The target is a DUF86 domain-containing protein from Micrococcales.

Target sequence: MPALLADIARFAASARRVTARGHARFVDPDDDEQRRIARSLVVDLSSAADRLPASFRDARPEIDWSGIRAVRNYVAHDYDGTDMEVLWRVVAVEFPRIADALSA

Starting nanobody, numbered sequentially rather than by an antibody scheme: QVQLQESGGGLVQAGGSLRLSCAVSGIILSNYNMYWYRQAPGKQRELVAIIETDGTTTYADSAKGRFTISRDNTKNTVYLQMDNLKPEDTAVYYCNAARFTKDYWGQGTQVTVSS

Folding the sequences together gives this model.
Amino acid sequence: MPALLADIARFAASARRVTARGHARFVDPDDDEQRRIARSLVVDLSSAADRLPASFRDARPEIDWSGIRAVRNYVAHDYDGTDMEVLWRVVAVEFPRIADALSA
Amino acid sequence: QVQLQESGGGLVQAGGSLRLSCAVSGIILSNYNMYWYRQAPGKQRELVAIIETDGTTTYADSAKGRFTISRDNTKNTVYLQMDNLKPEDTAVYYCNAARFTKDYWGQGTQVTVSS
């Protein structure tokens, strides 16, 4: 469990770096590098969250665990391109909030 | 059914101000992060401002110091106060409510800034 929490914090730090590079770069049709990083972070962070013990997750109902799982499923099924604004908001807003909630 | 309805757009001279409103129904506003986007003809849609569920605000560089996002959870309404408007602010402005994969958009309101 401590290793999973450390992984989530590391993935959120990567999400903050993607966010810091800016929305304009994130949605640039000629450069999908940031979006590829974001898709990887969605998979990695949500997989780590799923591996947390159920008792740990149940003790923290303020975290939207089903939303975290839903976004992983969304990314996994979107072969041609994820809705860039959904992906951006998850990386820029949702993931940092989750990491902050877990560190409290 | 979720509905987001923008209003308050219009024609304004450069240096002027407008306040946009986004009236929301079908969801509880306090459970969603709220966003303003804009899109000028022939350009990509760009993020303007964010207000998170805890009240934290974030602004695009083009909006900092001139625009203020706020919300009134009792009226289920989000606002964008736009001051010192410039011709480059001319665009359709869209309200967006989002939480993970849940994603709701308004129809947009036109803002036109004349020089």
């Amino acid at each position: 469990m401590p290793a999973l929490l450390a992984d989530i914090a590391r993935f959120a730090a990567s999400a903050r770096r993607v966010t810091a590079r800016g929305h304009a770069r994130f949605v640039d049709p000629d450069d999908d590098e940031q979006r590829r990083i974001a898709r990887s972070l969605v998979v990695d962070l949500s997989s780590a969250a799923d591996r947390l013990p159920a008792s740990f997750r149940d003790a923290r109902p303020e975290i939207d665990w089903s939303g975290i799982r839903a976004v992983r499923n969304y990314v996994a099924h979107d072969y041609d391109g994820t809705d860039m604004e959904v992906l951006w908001r998850v990386v820029a807003v949702e993931f940092p909030r989750i990491a902050d909630a877990l560190s409290a | 059914q979720v509905q987001l309805q923008e209003s308050g757009g219009g024609l304004v001279q450069a240096g002027g101000s407008l306040r946009l409103s986004c009236a929301v129904s079908g969801i509880i506003l306090s459970n969603y992060n709220m966003y303003w986007y804009r899109q000028a003809p022939g350009k990509q849609r760009e993020l303007v401002a964010i207000i998170e569920t805890d009240g934290t605000t974030t602004y695009a560089d083009s909006a900092k110091g001139r625009f203020t996002i706020s919300r009134d959870n009792t009226k289920n309404t989000v606002y964008l106060q736009m001051d010192n408007l410039k011709p480059e602010d001319t665009a359709v402005y869209y309200c967006n409510a989002a939480r993970f994969t849940k994603d709701y958009w308004g129809q947009g309101t036109q803002v036109t800034v004349s020089s």

All structures and binding effects here are computed predictions, not experimental findings.

The first design puts phenylalanine in place of Lys102, a CDR3 residue with no lasting contact with the target. As far as predicted binding goes, the change is detrimental, so the starting nanobody remains the reference, meaning the best design so far. The variant cannot be placed reliably on the target, and the contacts do not explain why this position matters.

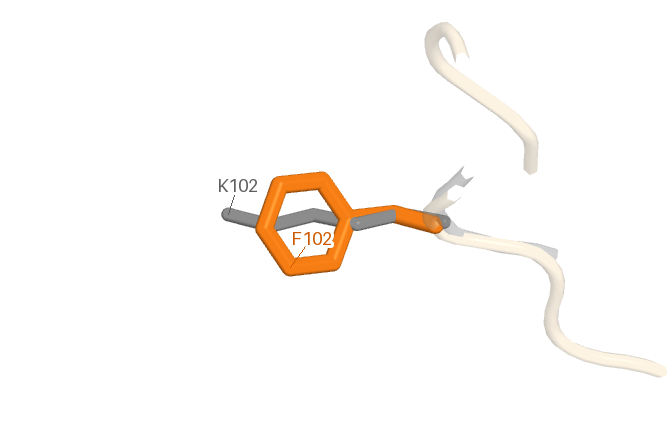
Phenylalanine in place of Lys102, with the old side chain gray and the new one orange; target residues, blue in the close-ups, are too distant to appear here. Dashes in these pictures mark polar contacts in a single prediction; the discussion ignores those that don't recur across predictions.

Next comes aspartate in place of Glu52 in CDR2, where the glutamate lies against the target's Val93 and forms a salt bridge with its Arg97. The predicted effect on binding is strongly unfavorable, and the reference stays. No dependable bound arrangement emerges. Aspartate keeps the charge but is a methylene shorter, so the likely issue is reach: glutamate can extend past the valine to meet the arginine.

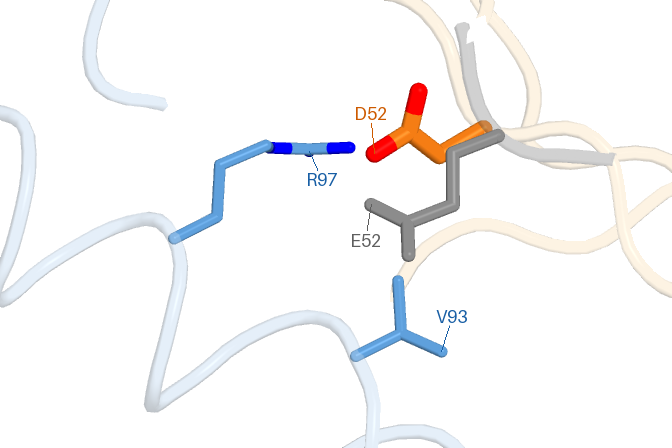
Aspartate in place of Glu52, with target residues Val93 and Arg97.

Methionine in place of Phe100 alters a CDR3 residue nestled among the target's Asp64, Gly67, Ile68, Val71, Glu94 and Ile98, with a backbone hydrogen bond to that glutamate. Relative to the reference, the change strengthens the modelled association and is carried forward. Methionine keeps the backbone bond and still touches target Gly67, Ile68, Glu94 and Ile98. A flexible hydrophobic chain may fit this helical surface more comfortably than a rigid ring, even though it covers less of it.

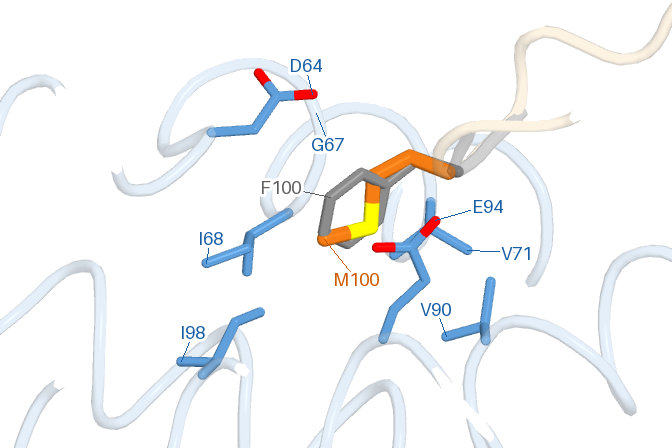
Methionine in place of Phe100, among target residues including Gly67, Ile68, Glu94 and Ile98.

On the Met100 reference, aspartate goes in place of Tyr35, a CDR1 residue resting against the target's Arg89 and Val93. For predicted binding, this is highly detrimental, and it is dropped. The variant has no trustworthy placement on the target. An acid near an arginine sounds attractive, but aspartate may be too short to pair well with it, and partly burying a charge beside a valine is probably costly.

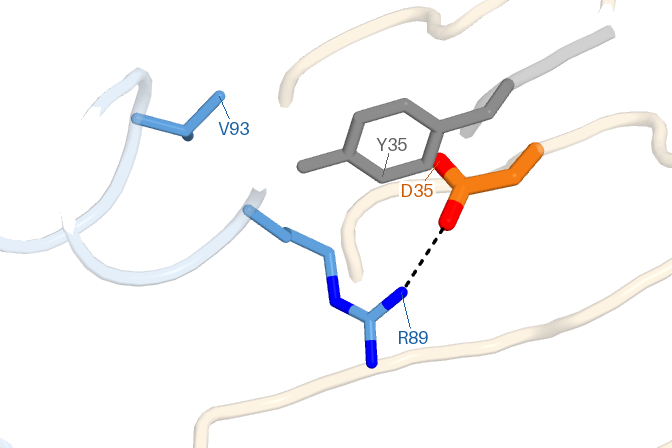
Aspartate in place of Tyr35, with target residues Arg89 and Val93.

Another design has asparagine in place of Arg99, the CDR3 residue that forms a salt bridge with the target's Asp64. Evaluated for its computed effect on binding, the change is strongly unfavorable, and the arginine stays. The resulting complex is too uncertain to read contacts from. A short, neutral amide offers neither the charge nor the reach of arginine, so losing the salt bridge is the likely cause.

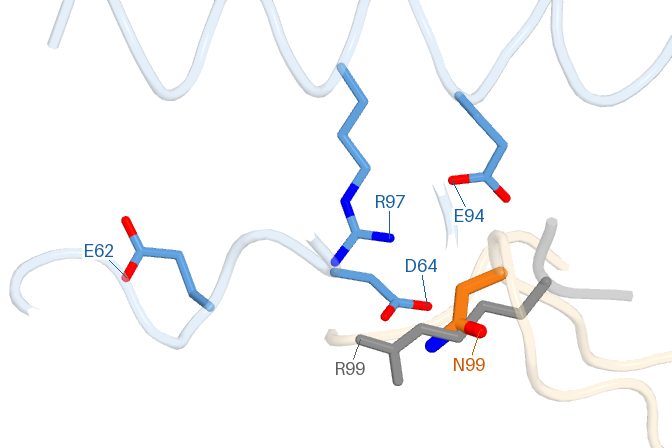
Asparagine in place of Arg99, with target residues Glu62, Asp64, Glu94 and Arg97.

Two CDR3 changes then come together: serine in place of Ala98, which touches the target's Arg89, and arginine in place of Thr101, which sits against its Ala70, Val71 and Tyr74. The pair leaves the predicted association about where it is in the reference and is not adopted. Ser98 adds a hydrogen bond to target Arg89, but the binder's Asn96 loses its own bond to that residue. Arg101 retains only the contact with target Tyr74. Gains and losses may roughly cancel, although the separate effects are unknown.

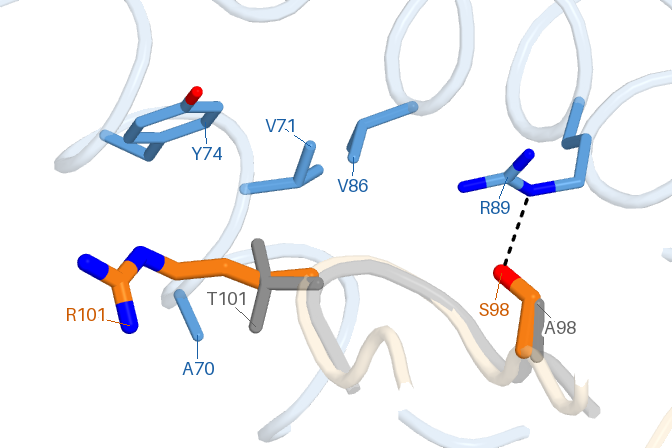
Serine in place of Ala98 and arginine in place of Thr101, with target residues Ala70, Val71, Tyr74, Val86 and Arg89.

The next design combines aspartate in place of Asn33 with lysine in place of Glu52. Asn33, in CDR1, hydrogen bonds to the target's Glu94, while Glu52 meets its Val93 and Arg97. In terms of expected binding, the combination is detrimental and is set aside. Asp33 picks up a salt bridge to target Arg97 but sits close to the like-charged Glu94. Lys52 keeps only the valine contact. Elsewhere, binder Asp54 loses its bridge to target Arg97 and binder Tyr35 leaves target Val93, while Met100 gains contact with target Asp64. Poorer charge matching is a plausible explanation, and either change could contribute.

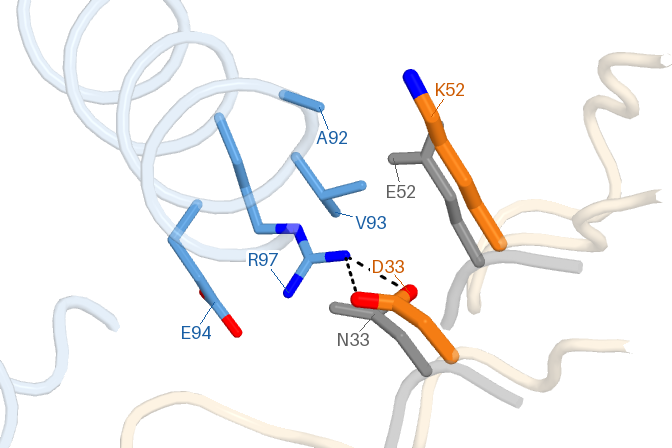
Aspartate in place of Asn33 and lysine in place of Glu52, with target residues Ala92, Val93, Glu94 and Arg97.

Asparagine in place of Asp103 neutralizes a CDR3 residue that forms a salt bridge with the target's Arg89, touches its Val86 and lies near its negatively charged Asp83. The call on predicted binding is strongly unfavorable, so the reference holds. No clear binding geometry is found. Because the two side chains are so similar in shape, the charge probably matters: attraction to the arginine seems to outweigh any repulsion from the neighboring acid.

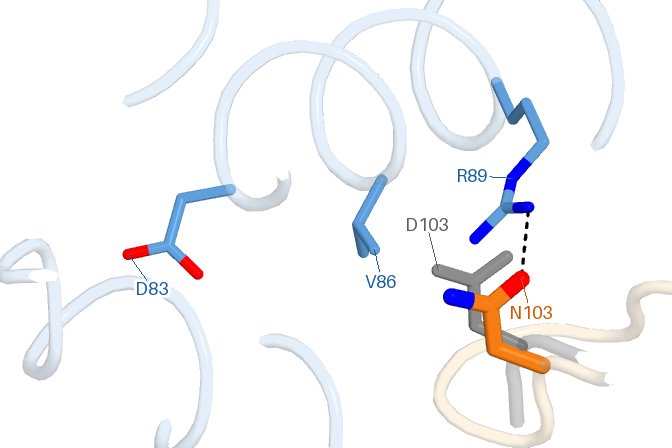
Asparagine in place of Asp103, with target residues Asp83, Val86 and Arg89.

Now take phenylalanine in place of Asn33 together with arginine in place of Asn96. These asparagines hydrogen bond to the target's Glu94 and Arg89, respectively. Compared with the reference, the pair weakens the modelled association and is not kept. The nanobody shifts on the target, with Phe33 against target Trp88, Arg89 and Val93, and Arg96 near the positive charge of that same arginine.

In this arrangement, binder Asn31 hydrogen bonds to target Arg97 and binder Thr53 touches target Val93. The binder's Tyr35 trades its packing for a hydrogen bond to target Arg89, and its Tyr37 loses the bond to target Glu85. The new contacts apparently fail to repay the repulsion and disruption, though the blame cannot be split between the changes.

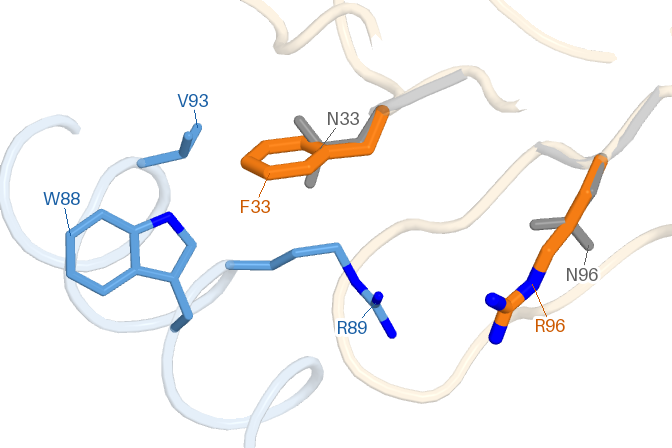
Phenylalanine in place of Asn33 and arginine in place of Asn96, with the old binder laid onto the new pose beside target residues Trp88, Arg89 and Val93.

Glycine in place of Asp54 is then paired with glycine in place of Ala98. The CDR2 aspartate forms a salt bridge with the target's Arg97, and the alanine leans on its Arg89. As far as computed binding goes, the pair is beneficial, and both glycines join Met100 in the reference. Gly54 makes no persistent contact, Gly98 only grazes target Glu94, and binder Asn96 loses its hydrogen bond to target Arg89. These contacts do not account for the gain. Extra room or backbone freedom might let the loops settle better, but neither glycine can be credited alone.

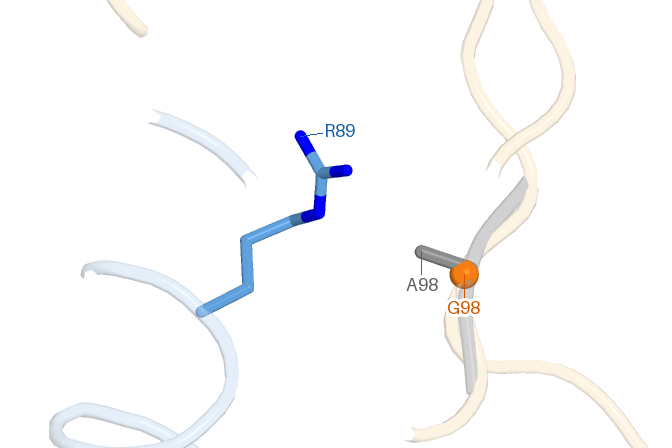
Glycine in place of Ala98, with target residue Arg89.

The following design has isoleucine in place of both Asn33 and Thr101. In the reference, Asn33 touches the target's Val93 and hydrogen bonds to its Glu94, while Thr101 rests on its Ala70, Val71 and Tyr74. The binding prediction is strongly unfavorable, and neither change is retained. Ile101 has the same neighbors as the threonine, Ile33 meets target Glu94 without a hydrogen bond, and binder Tyr37 loses its bond to target Arg89. Covering a carboxylate with a nonpolar group could be costly, as could the added bulk at binder position 101.

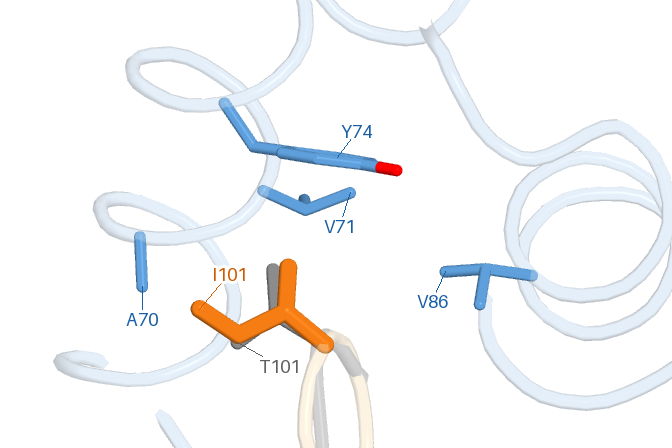
Isoleucine in place of Thr101, with target residues Ala70, Val71, Tyr74 and Val86.

Serine in place of Tyr35 arrives with glutamate in place of Asp103. The tyrosine contacts the target's Arg89 and Val93, and the aspartate pairs with that arginine beside target Val86 and Asp83. Relative to the reference, the predicted association weakens, so the design is discarded. Glu103 preserves the aspartate's interactions, whereas Ser35 hardly reaches the arginine. Lost nonpolar surface at binder position 35 is one possible cause, but the longer acid may also fit less well.

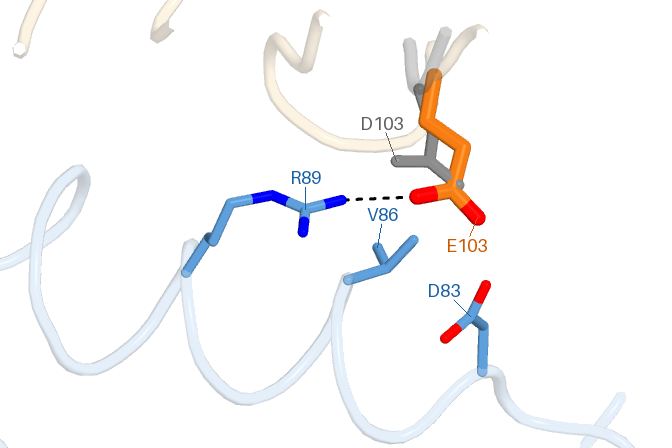
Glutamate in place of Asp103, with target residues Asp83, Val86 and Arg89.

Leucine in place of Tyr35, made alone, again replaces the ring lying against the target's Arg89 and Val93. For modelled binding, this change is beneficial, and it enters the reference. Leu35 only brushes target Arg89, which gains a hydrogen bond from the backbone of binder Met100 and loses the one from binder Tyr37. Taken with the aspartate and serine designs, this suggests that the position suits a hydrophobic side chain but needs no ring. The smaller leucine may give the arginine room to engage CDR3.

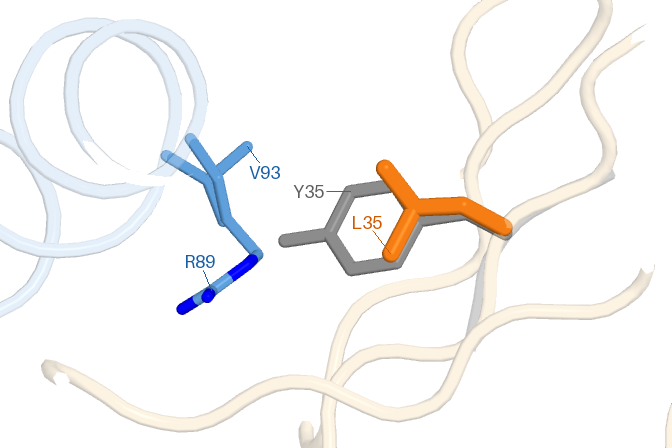
Leucine in place of Tyr35, with target residues Arg89 and Val93.

With Leu35 on board, phenylalanine goes in place of Thr101, which still sits against the target's Ala70, Val71 and Tyr74. The computed verdict on binding is strongly unfavorable, and threonine stays. The variant finds no convincing position on the target. A rigid ring may crowd this helix, whereas the arginine tolerated in an earlier pair could bend away.

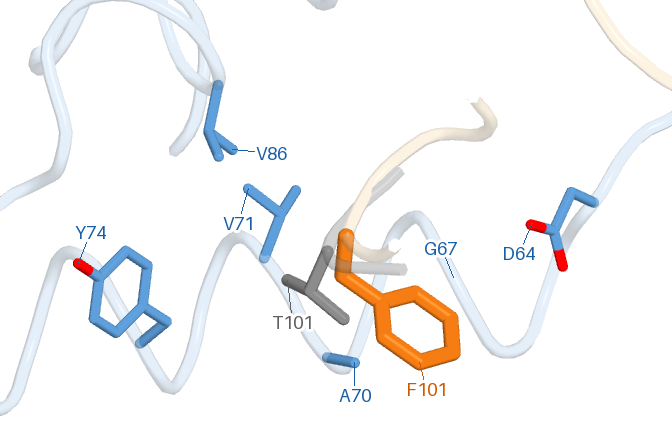
Phenylalanine in place of Thr101, with target residues including Ala70, Val71 and Tyr74.

Arginine in place of Gly98 adds a side chain where the binder makes only glancing contact with the target's Arg89 and Glu94. Against the reference, it greatly weakens the expected association and is rejected. There is no reliable complex to inspect. Glycine, alanine and serine all appear to be accommodated here, so limited space is a reasonable inference, perhaps compounded by repulsion from the target's arginine.

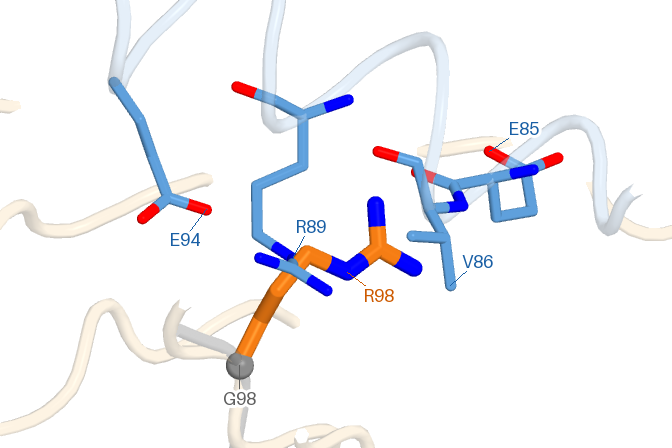
Arginine in place of Gly98, with the variant laid onto the earlier design's pose beside target residues Glu85, Val86, Arg89 and Glu94.

Alanine in place of Thr56 trims a CDR2 residue that has no consistent contact with the target. As far as predicted binding goes, the change is essentially neutral, and the reference is unchanged. Ala56 just skims target Arg97, while binder Glu52 stops packing against that arginine but keeps the salt bridge. The threonine side chain probably contributes little at this edge of the interface.

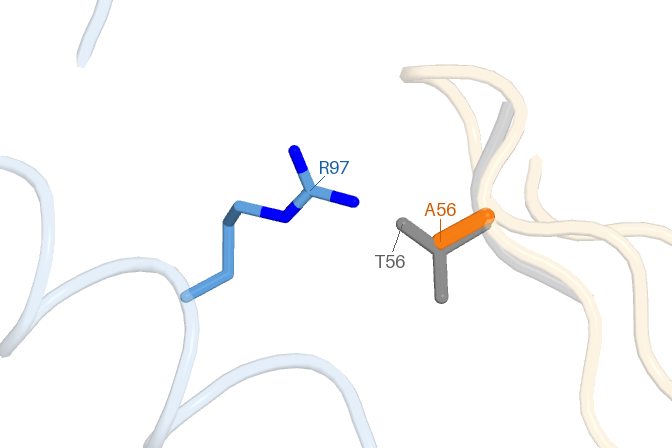
Alanine in place of Thr56, with target residue Arg97.

The best design overall carries leucine in place of Tyr35, glycine in place of both Asp54 and Ala98, and methionine in place of Phe100. It is predicted to bind far better than the starting nanobody, and its interface is modelled with confidence.

Final sequence: QVQLQESGGGLVQAGGSLRLSCAVSGIILSNYNMLWYRQAPGKQRELVAIIETGGTTTYADSAKGRFTISRDNTKNTVYLQMDNLKPEDTAVYYCNAGRMTKDYWGQGTQVTVSS

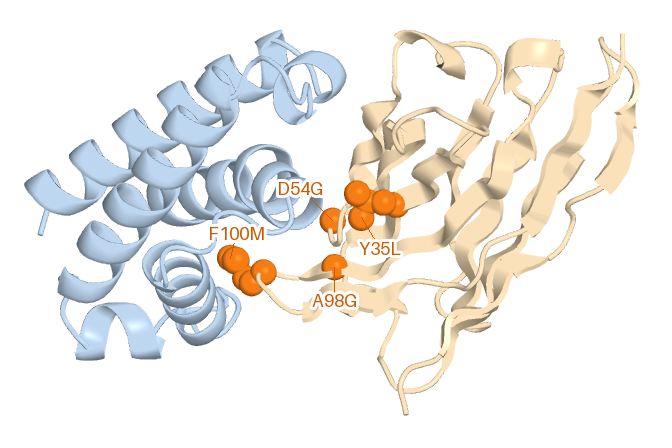
The whole final complex, with the target pale blue, the binder pale orange and the side chains that differ from the start shown as orange spheres.

Against this largely helical site, the predictions favor a CDR3 that combines modest packing with well-placed charges. Flexible, hydrophobic Met100 fits against the target's Gly67, Ile68 and Glu94, and its backbone bonds to target Arg89 and Glu94. Compact Thr101 covers target Ala70, Val71 and Tyr74. Salt bridges join binder Arg99 to target Asp64, binder Asp103 to target Arg89 and, from CDR2, binder Glu52 to target Arg97. Further contacts, never varied here, come from binder Tyr37 to target Glu85, Gln44 to the backbone of target Val27, Leu47 to target His23 and Trp88, and Ile50 to target Val93.

Elsewhere on the binder, the predictions favor a medium-sized aliphatic residue at 35 and glycines at 54 and 98 taken together. They also lean toward keeping neutral, polar Asn33, although it is only ever changed alongside another residue. The changes they disfavor are shortening Glu52, removing the charge at 99 or 103, putting a small polar residue at 35, placing arginine near the target's Arg89, and introducing phenylalanine at 101 or 102.